# Designing a nanobody against a CRM domain-containing protein

The surface we are looking at is a loop and the helices beside it, where nonpolar side chains lie between lysines on one side and glutamates on the other. It belongs to a CRM domain-containing protein from Nitrosomonadaceae, and our binder, a nanobody, covers it mainly with its CDR2 and CDR3 loops.

Here is the target: MLEITLAHRLSLRSLAHTINPTVIVSKKGLSENIIKELDQRLRNHELIKIRVLIDDRGTREVLFTEICESLMAAPIQHVGKILIIYRPKPEETKNLAKNKFFKKRELRRTKRSFQS

And here is the starting nanobody: QVQLVESGGGSVQAGGSLRLSCAASGNVSSIKTMGWFRQGPGKEREGVASISRRAGKTYYTDSVKGRFTISQDNAKNTIYLQMNSLKPEDTAMYFCAGARYFLLEGPDPEDYAYWGRGTQVTVSS

Folding the sequences together gives this model.
Amino acid sequence: MLEITLAHRLSLRSLAHTINPTVIVSKKGLSENIIKELDQRLRNHELIKIRVLIDDRGTREVLFTEICESLMAAPIQHVGKILIIYRPKPEETKNLAKNKFFKKRELRRTKRSFQS
Amino acid sequence: QVQLVESGGGSVQAGGSLRLSCAASGNVSSIKTMGWFRQGPGKEREGVASISRRAGKTYYTDSVKGRFTISQDNAKNTIYLQMNSLKPEDTAMYFCAGARYFLLEGPDPEDYAYWGRGTQVTVSS
């Protein structure tokens, strides 16, 4: 799963209050179609809420872990039957490299750097 | 590819116990959930128990709860089914199966990609 700082995670928890659930996970768990849908949602929206139709909290915690491992996403919060996950877009992932690398890229900008 | 090999089947009197084993080999990292299915004479194959490999989350069909225990040894890529208090209605061919996804609730054969050849369990009254 994706590792992020505590400060970043708390900031994302605060932002999550303003978003609505976009994916429903049934009692069957993580089928191929659900994994594909979650991946697509994360590609379009870095922070998403998942509604889970499973009553047992222990089972929802296992599901939370499996989702984040399968998608290389960061677990943000598990509240009630809602799971909140984060995965930066590929551009953002490249930019989460060390500050040193980010600074290097800016100093060496060429016409191709428009794609960075 | 993945190969699943069951062992431990046999004949036992009602009230007895058996322990089934299923060893996985090949591309075992592709397996997220393993399970036991059974098929009695003239019946459809039904799910018995399952276990998620990473999290150890288990499921049991109602007719075996309290009598059967699924477990795993991930170092050996093996799952087990300890079957206690066996009844004649437990008589079936038992199959080990593997799925590529994290699955919950009663194992559905359609969700499992890998299958063993089965091992016979016969419980006489």

Every structure and every shift in binding you will meet is computed by a prediction model, not measured. Numbering runs sequentially along each chain, without an antibody scheme. Each trial changes the best binder so far, which we call the parent.

Trial 1. We begin in CDR3 with p.Phe102Leu + p.Leu104Thr + p.Glu105Tyr. Phe102 rests on target Leu30, Val62, Leu63 and Glu66, Leu104 on target Gly29 and Thr59, and Glu105 on target Lys27. The modelled interaction gets much weaker. No reliable bound arrangement emerges; lost nonpolar contact may be responsible, but we cannot single out one change.

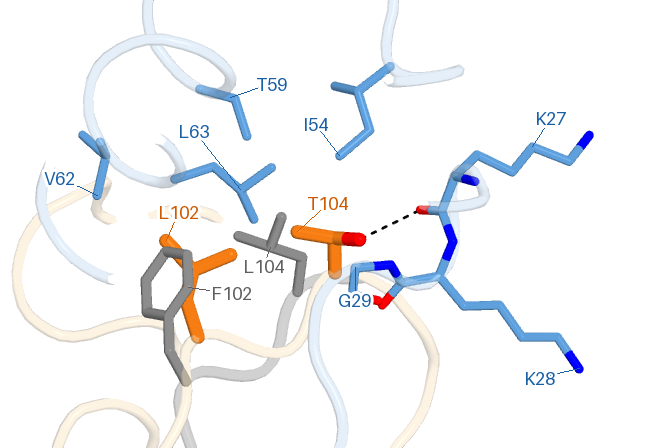
Binder changes p.Phe102Leu + p.Leu104Thr, with old side chains gray, new ones orange, and target residues, including Thr59, Val62 and Leu63, blue. In every panel, a dashed line is a polar contact in that particular model; the description keeps to bonds found in a majority of the models.

Trial 2. Next comes p.Arg54Leu + p.Lys57Tyr + p.Leu104Asn. In CDR2, Arg54 and Lys57 form salt bridges with target Glu66 and Asp56, respectively, while binder Leu104 lies against target Gly29 and Thr59. The predicted interaction weakens sharply. The model cannot place this binder with confidence, perhaps because two charges and a nonpolar contact disappear together.

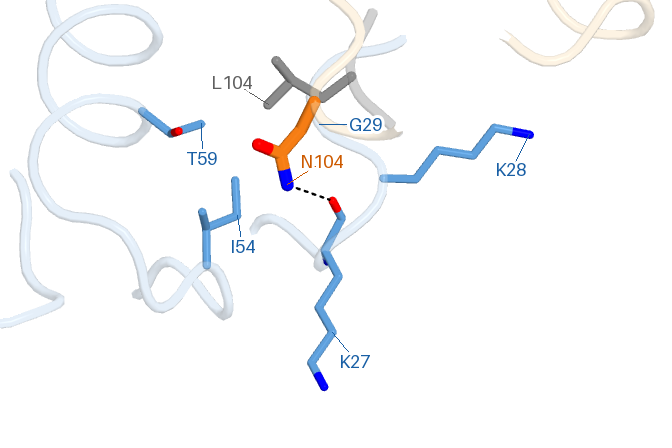
The change p.Leu104Asn near target Lys28, Gly29 and Thr59.

Trial 3. With p.Arg54Lys, we replace the arginine that lies along target Glu66 and Glu69 and pairs with the former. The modelled interaction gets weaker. Lysine makes a salt bridge to Glu69 instead and loses the packing, so positive charge alone is apparently not enough.

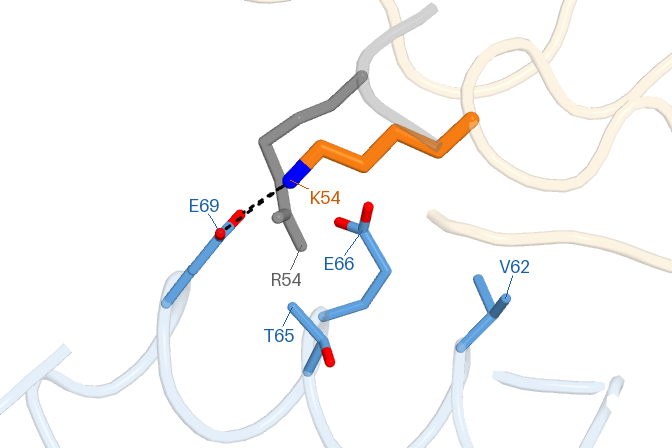
The change p.Arg54Lys beside target Glu66 and Glu69.

Trial 4. Next door, p.Ala55Ser adds a hydroxyl to a side chain resting on target Val62. The result is a weaker modelled interaction. Serine keeps that contact, and binder Arg100 even gains a salt bridge to target Glu32, so the contacts don't explain the loss. Possibly a larger, polar group sits poorly against valine.

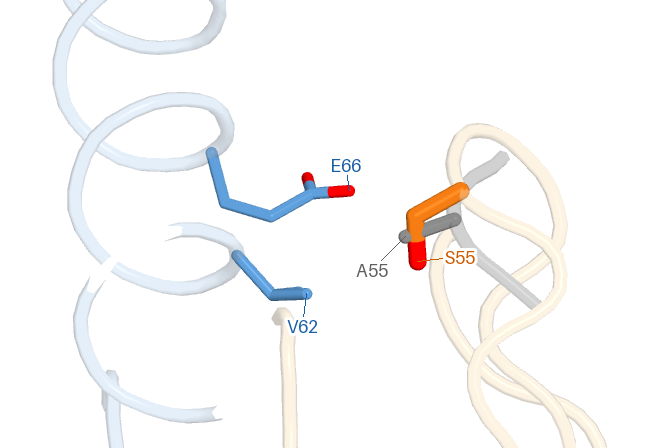
The change p.Ala55Ser with target Val62 and Glu66.

Trial 5. Now p.Arg54Ala trims away the side chain that reaches target Glu66 and Glu69. Predicted binding weakens. The binder's placement becomes uncertain, but alanine cannot form a salt bridge, which is a likely cost.

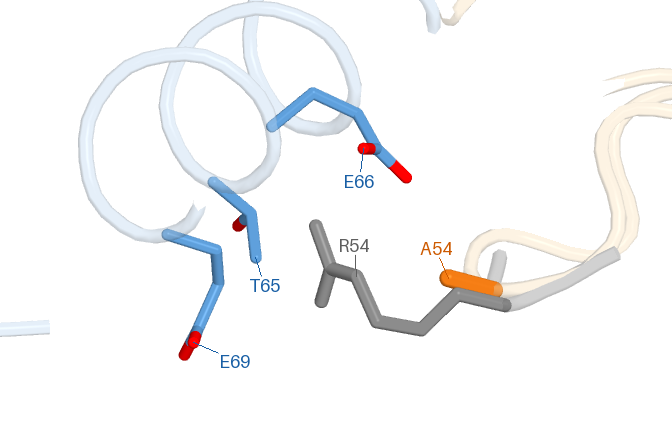
The change p.Arg54Ala, overlaid on the parent's pose, near target Thr65, Glu66 and Glu69.

Trial 6. We take p.Phe102Leu alone. The phenylalanine touches target Leu30, Val62, Leu63 and Glu66, and its backbone hydrogen-bonds to that of Leu30. The modelled interaction gets stronger, and this becomes the parent. Leucine keeps all those contacts, while binder Lys32 in CDR1 gains a salt bridge to Glu66. The smaller side chain may let the binder settle more comfortably. Evidently this change alone does not account for trial 1.

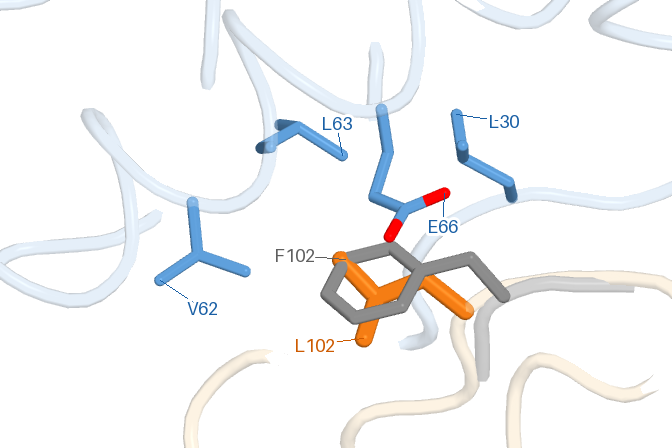
The change p.Phe102Leu among target Leu30, Val62, Leu63 and Glu66.

Trial 7. In this parent, binder Lys57 simply leans on target Thr59, without its earlier salt bridge, and we try p.Lys57Leu. The predicted interaction strengthens, so we carry the change forward. Leucine covers both Thr59 and Val62 of the target, which suggests that a nonpolar side chain suits this part of the helix. That seems to outweigh the contacts that binder Arg54 and Glu105 lose with target Thr65 and Lys28.

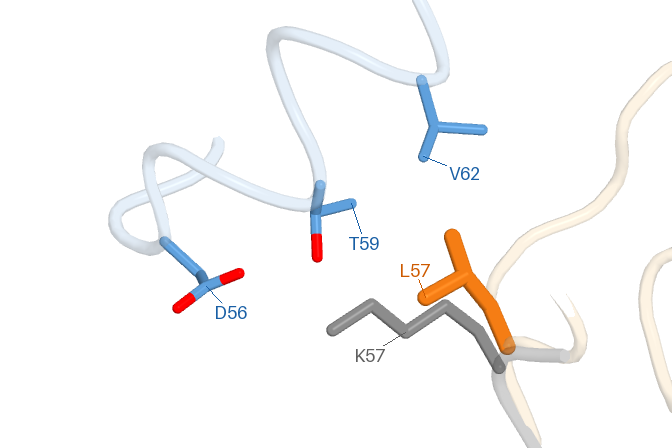
The change p.Lys57Leu near target Asp56, Thr59 and Val62.

Trial 8. Back in CDR3, we have p.Tyr101Phe + p.Leu103Tyr + p.Pro107Ile. Tyr101 lies across target Leu30, Ser31, Glu32 and Ile35, Leu103 only grazes target Lys28 and Leu30, and Pro107 makes no lasting contact. Together they give a stronger modelled interaction, and all three enter the parent. Phe101 keeps the old contacts except Leu30, Tyr103 settles against target Lys28 and Ser31, and Ile107 still has no steady partner. Binder Lys32 gains a hydrogen bond to target Ser70, and binder Leu104 picks up target Leu63 as Leu102 lets go of it and of Val62. Fuller contact at binder position 103 may help, though this trial cannot separate the changes.

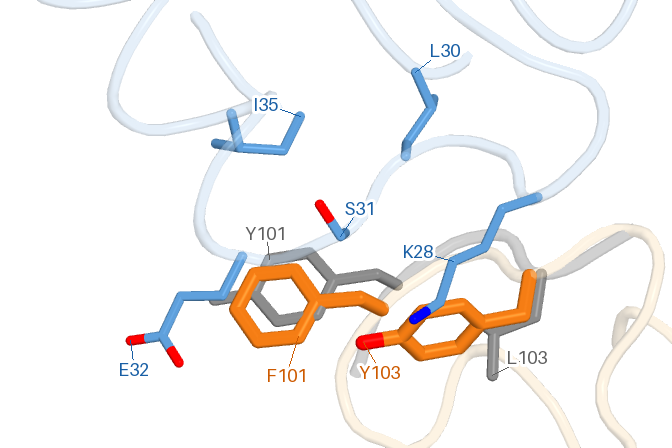
The changes p.Tyr101Phe + p.Leu103Tyr with target Lys28, Ser31, Glu32 and Ile35.

Trial 9. Consider p.Arg54Phe + p.Leu102Tyr + p.Tyr103Arg. Arg54 pairs with target Glu66, Leu102 touches target Leu30 and Glu66, and Tyr103 meets target Lys28 and Ser31. The modelled interaction is far weaker. There is no dependable structure to inspect; the missing salt bridge and crowding at binder position 102 are both plausible causes.

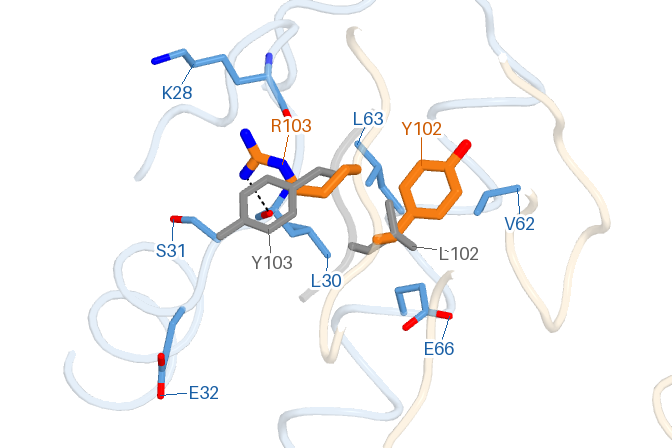
The changes p.Leu102Tyr + p.Tyr103Arg near target Lys28, Leu30, Ser31 and Glu66.

Trial 10. With p.Phe101Val, a short branched side chain replaces the ring lying on target Ser31, Glu32 and Ile35. Predicted binding gets much weaker. Valine touches target Leu30, Ser31 and Glu32 but misses Ile35, so reach probably matters here. Binder Lys32 also loses its bond to target Ser70, and a new salt bridge from binder Arg100 to Glu32 does not compensate.

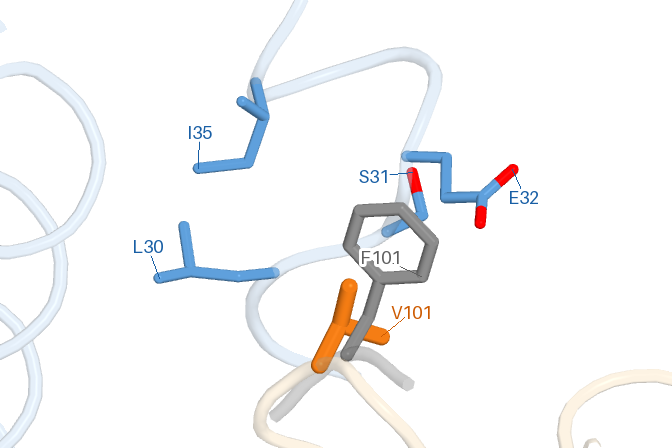
The change p.Phe101Val beside target Leu30, Ser31, Glu32 and Ile35.

Trial 11. At the same position, p.Phe101Tyr returns a hydroxyl to the ring over target Ser31, Glu32 and Ile35. The modelled interaction is essentially unchanged, and the parent keeps phenylalanine. Tyrosine makes the same contacts, suggesting that the ring is what counts, and that the gain in trial 8 owes more to the other changes.

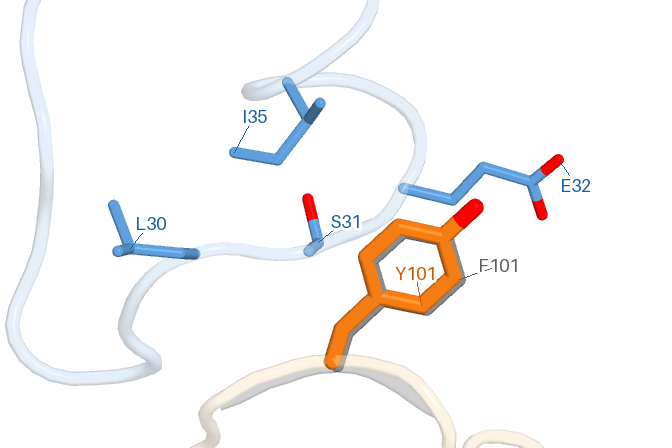
The change p.Phe101Tyr with target Ser31, Glu32 and Ile35.

Trial 12. Now we combine p.Phe101Asn + p.Glu105Asp + p.Asp111Glu. Phe101 covers that same patch, Glu105 brushes target Lys27 and Lys28, and Asp111 forms a salt bridge with Lys28. We get a much weaker predicted interaction. Both new acidic residues touch Lys28, and Glu111 preserves the bridge, but Asn101 hardly meets the target. Binder Arg54 loses its bridge to target Glu66, and binder Tyr103 slips off Lys28. Given trial 10, the missing ring is a reasonable suspect, though it is not isolated here.

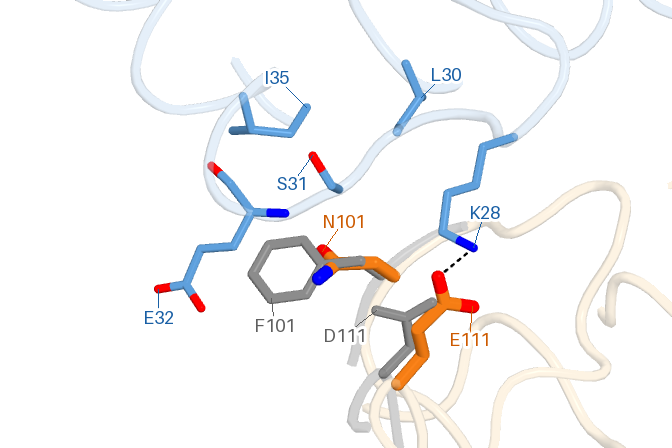
The changes p.Phe101Asn + p.Asp111Glu near target Lys28, Ser31, Glu32 and Ile35.

Trial 13. The change p.Leu104Gln replaces a leucine nestled among target Lys27, Lys28, Gly29, Ile54, Thr59 and Leu63. The modelled interaction weakens greatly. Glutamine retains the backbone hydrogen bond to Lys28 but packs only against Ile54. Binder Leu102 also stops packing against target Leu30, and binder Lys32 loses its bond to target Ser70. A polar amide seems poorly suited to this largely nonpolar niche.

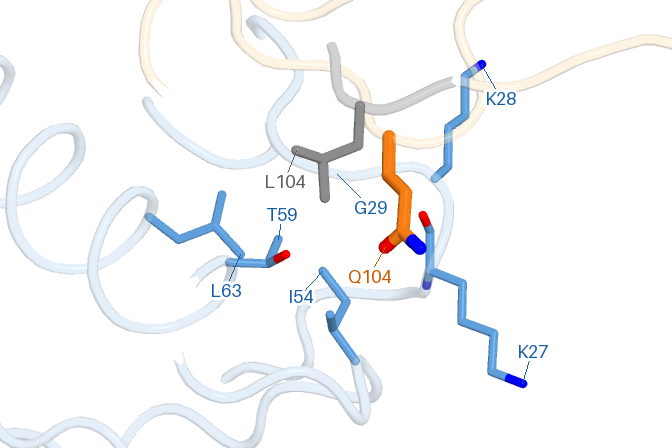
The change p.Leu104Gln among target Lys28, Gly29, Ile54, Thr59 and Leu63.

Trial 14. Returning to CDR2, p.Ala55Gly removes the methyl group touching target Val62. The modelled interaction gets stronger, giving us a new parent. Glycine scarcely touches Val62, but binder Arg54 now lies along target Val62, Thr65 and Glu66, while binder Lys32 gives up its Glu66 packing and its bond to target Ser70. Less bulk or a more flexible backbone may let the arginine approach the helix, which would also fit the serine result.

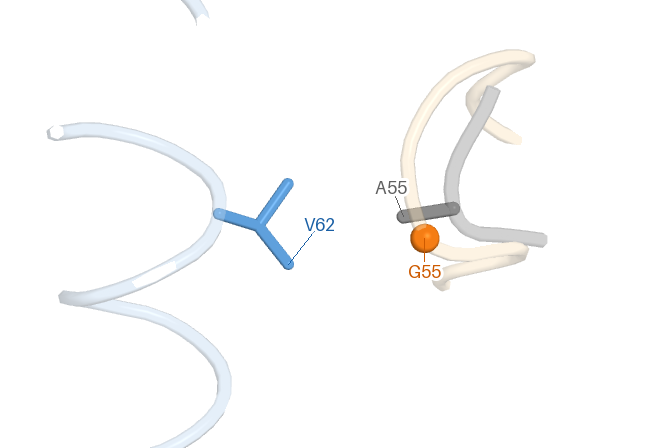
The change p.Ala55Gly beside target Val62.

Trial 15. In CDR1, p.Lys32Asn replaces a lysine that forms a salt bridge with target Glu66. The predicted interaction comes out weaker. Asparagine makes only glancing contact with Glu66, and the loss of both length and charge is the likely reason.

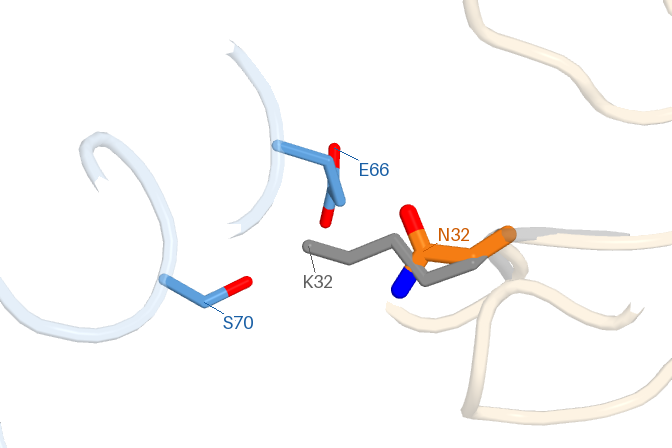
The change p.Lys32Asn near target Glu66 and Ser70.

Trial 16. We try p.Tyr103Arg alone, replacing the ring against target Lys28 and Ser31. Modelled binding holds about level, so tyrosine stays. Arginine lies against Lys28 and hydrogen-bonds to the backbone of target Leu30. Nearby packing shifts, and binder Asp111 loses its bridge to Lys28, so gains and losses may cancel. This points toward the other two changes in trial 9, although the parent differs.

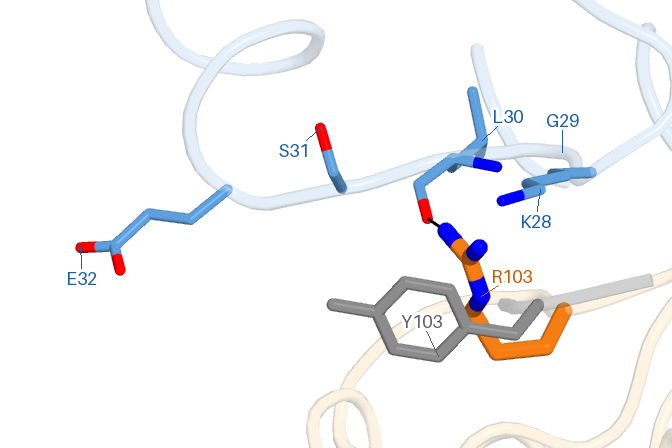
The change p.Tyr103Arg with target Lys28, Leu30 and Ser31.

Trial 17. With p.Arg54Ser, we shorten the residue that spans target Val62, Thr65 and Glu66 and pairs with that glutamate. The modelled interaction gets weaker. Serine only skims Val62 and Glu66, and added packing of binder Lys32 against Glu66 does not make up for it. As lysine and alanine also suggest, this position seems to need arginine's reach and charge together.

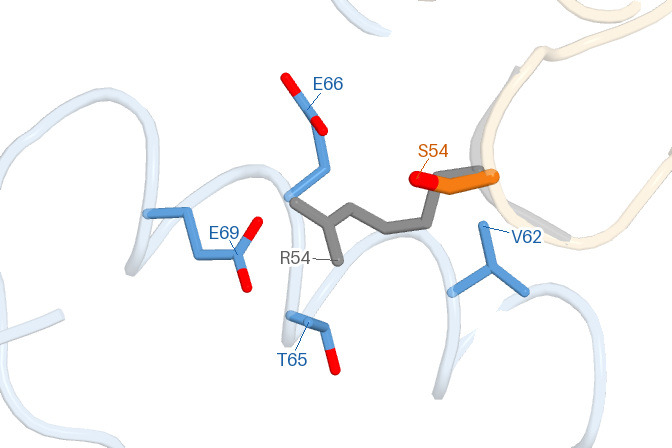
The change p.Arg54Ser beside target Val62, Thr65, Glu66 and Glu69.

The best design overall is the one from trial 14, carrying p.Ala55Gly + p.Lys57Leu + p.Tyr101Phe + p.Phe102Leu + p.Leu103Tyr + p.Pro107Ile. Its modelled interaction is much stronger than the starting nanobody's, and its interface is predicted with confidence.

Here is its sequence: QVQLVESGGGSVQAGGSLRLSCAASGNVSSIKTMGWFRQGPGKEREGVASISRRGGLTYYTDSVKGRFTISQDNAKNTIYLQMNSLKPEDTAMYFCAGARFLYLEGIDPEDYAYWGRGTQVTVSS

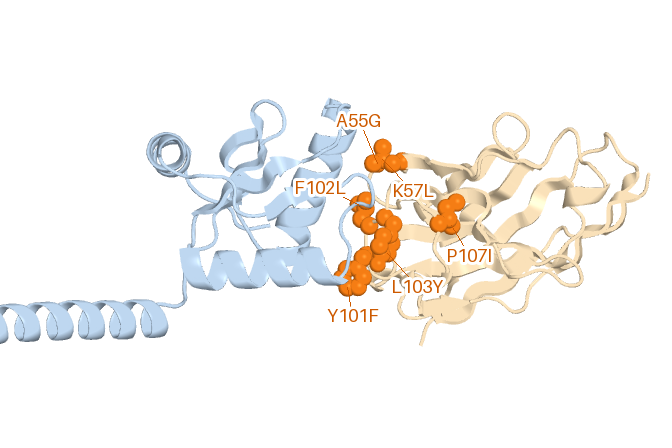
The whole final complex, with the target pale blue, the binder pale orange, and side chains that differ from the start as orange spheres.

So what does this target want from a binder? The predictions favor a CDR3 whose backbone, at positions 102, 104 and 105, hydrogen-bonds to the target loop at Leu30, Lys28 and Lys27. Along that stretch of the binder they favor an aromatic ring at 101 and leucines at 102 and 104, while 103 accepts tyrosine or arginine. Binder Asp111 adds a salt bridge to target Lys28.

Against the target helix, they favor binder Arg54 and Lys32 pairing with Glu66, glycine at binder position 55, and leucine at 57 over target Thr59 and Val62. What they advise against in the binder is a small side chain at 101, a polar one at 104, serine at 55, losing the charge at 32, and replacing Arg54, even with lysine.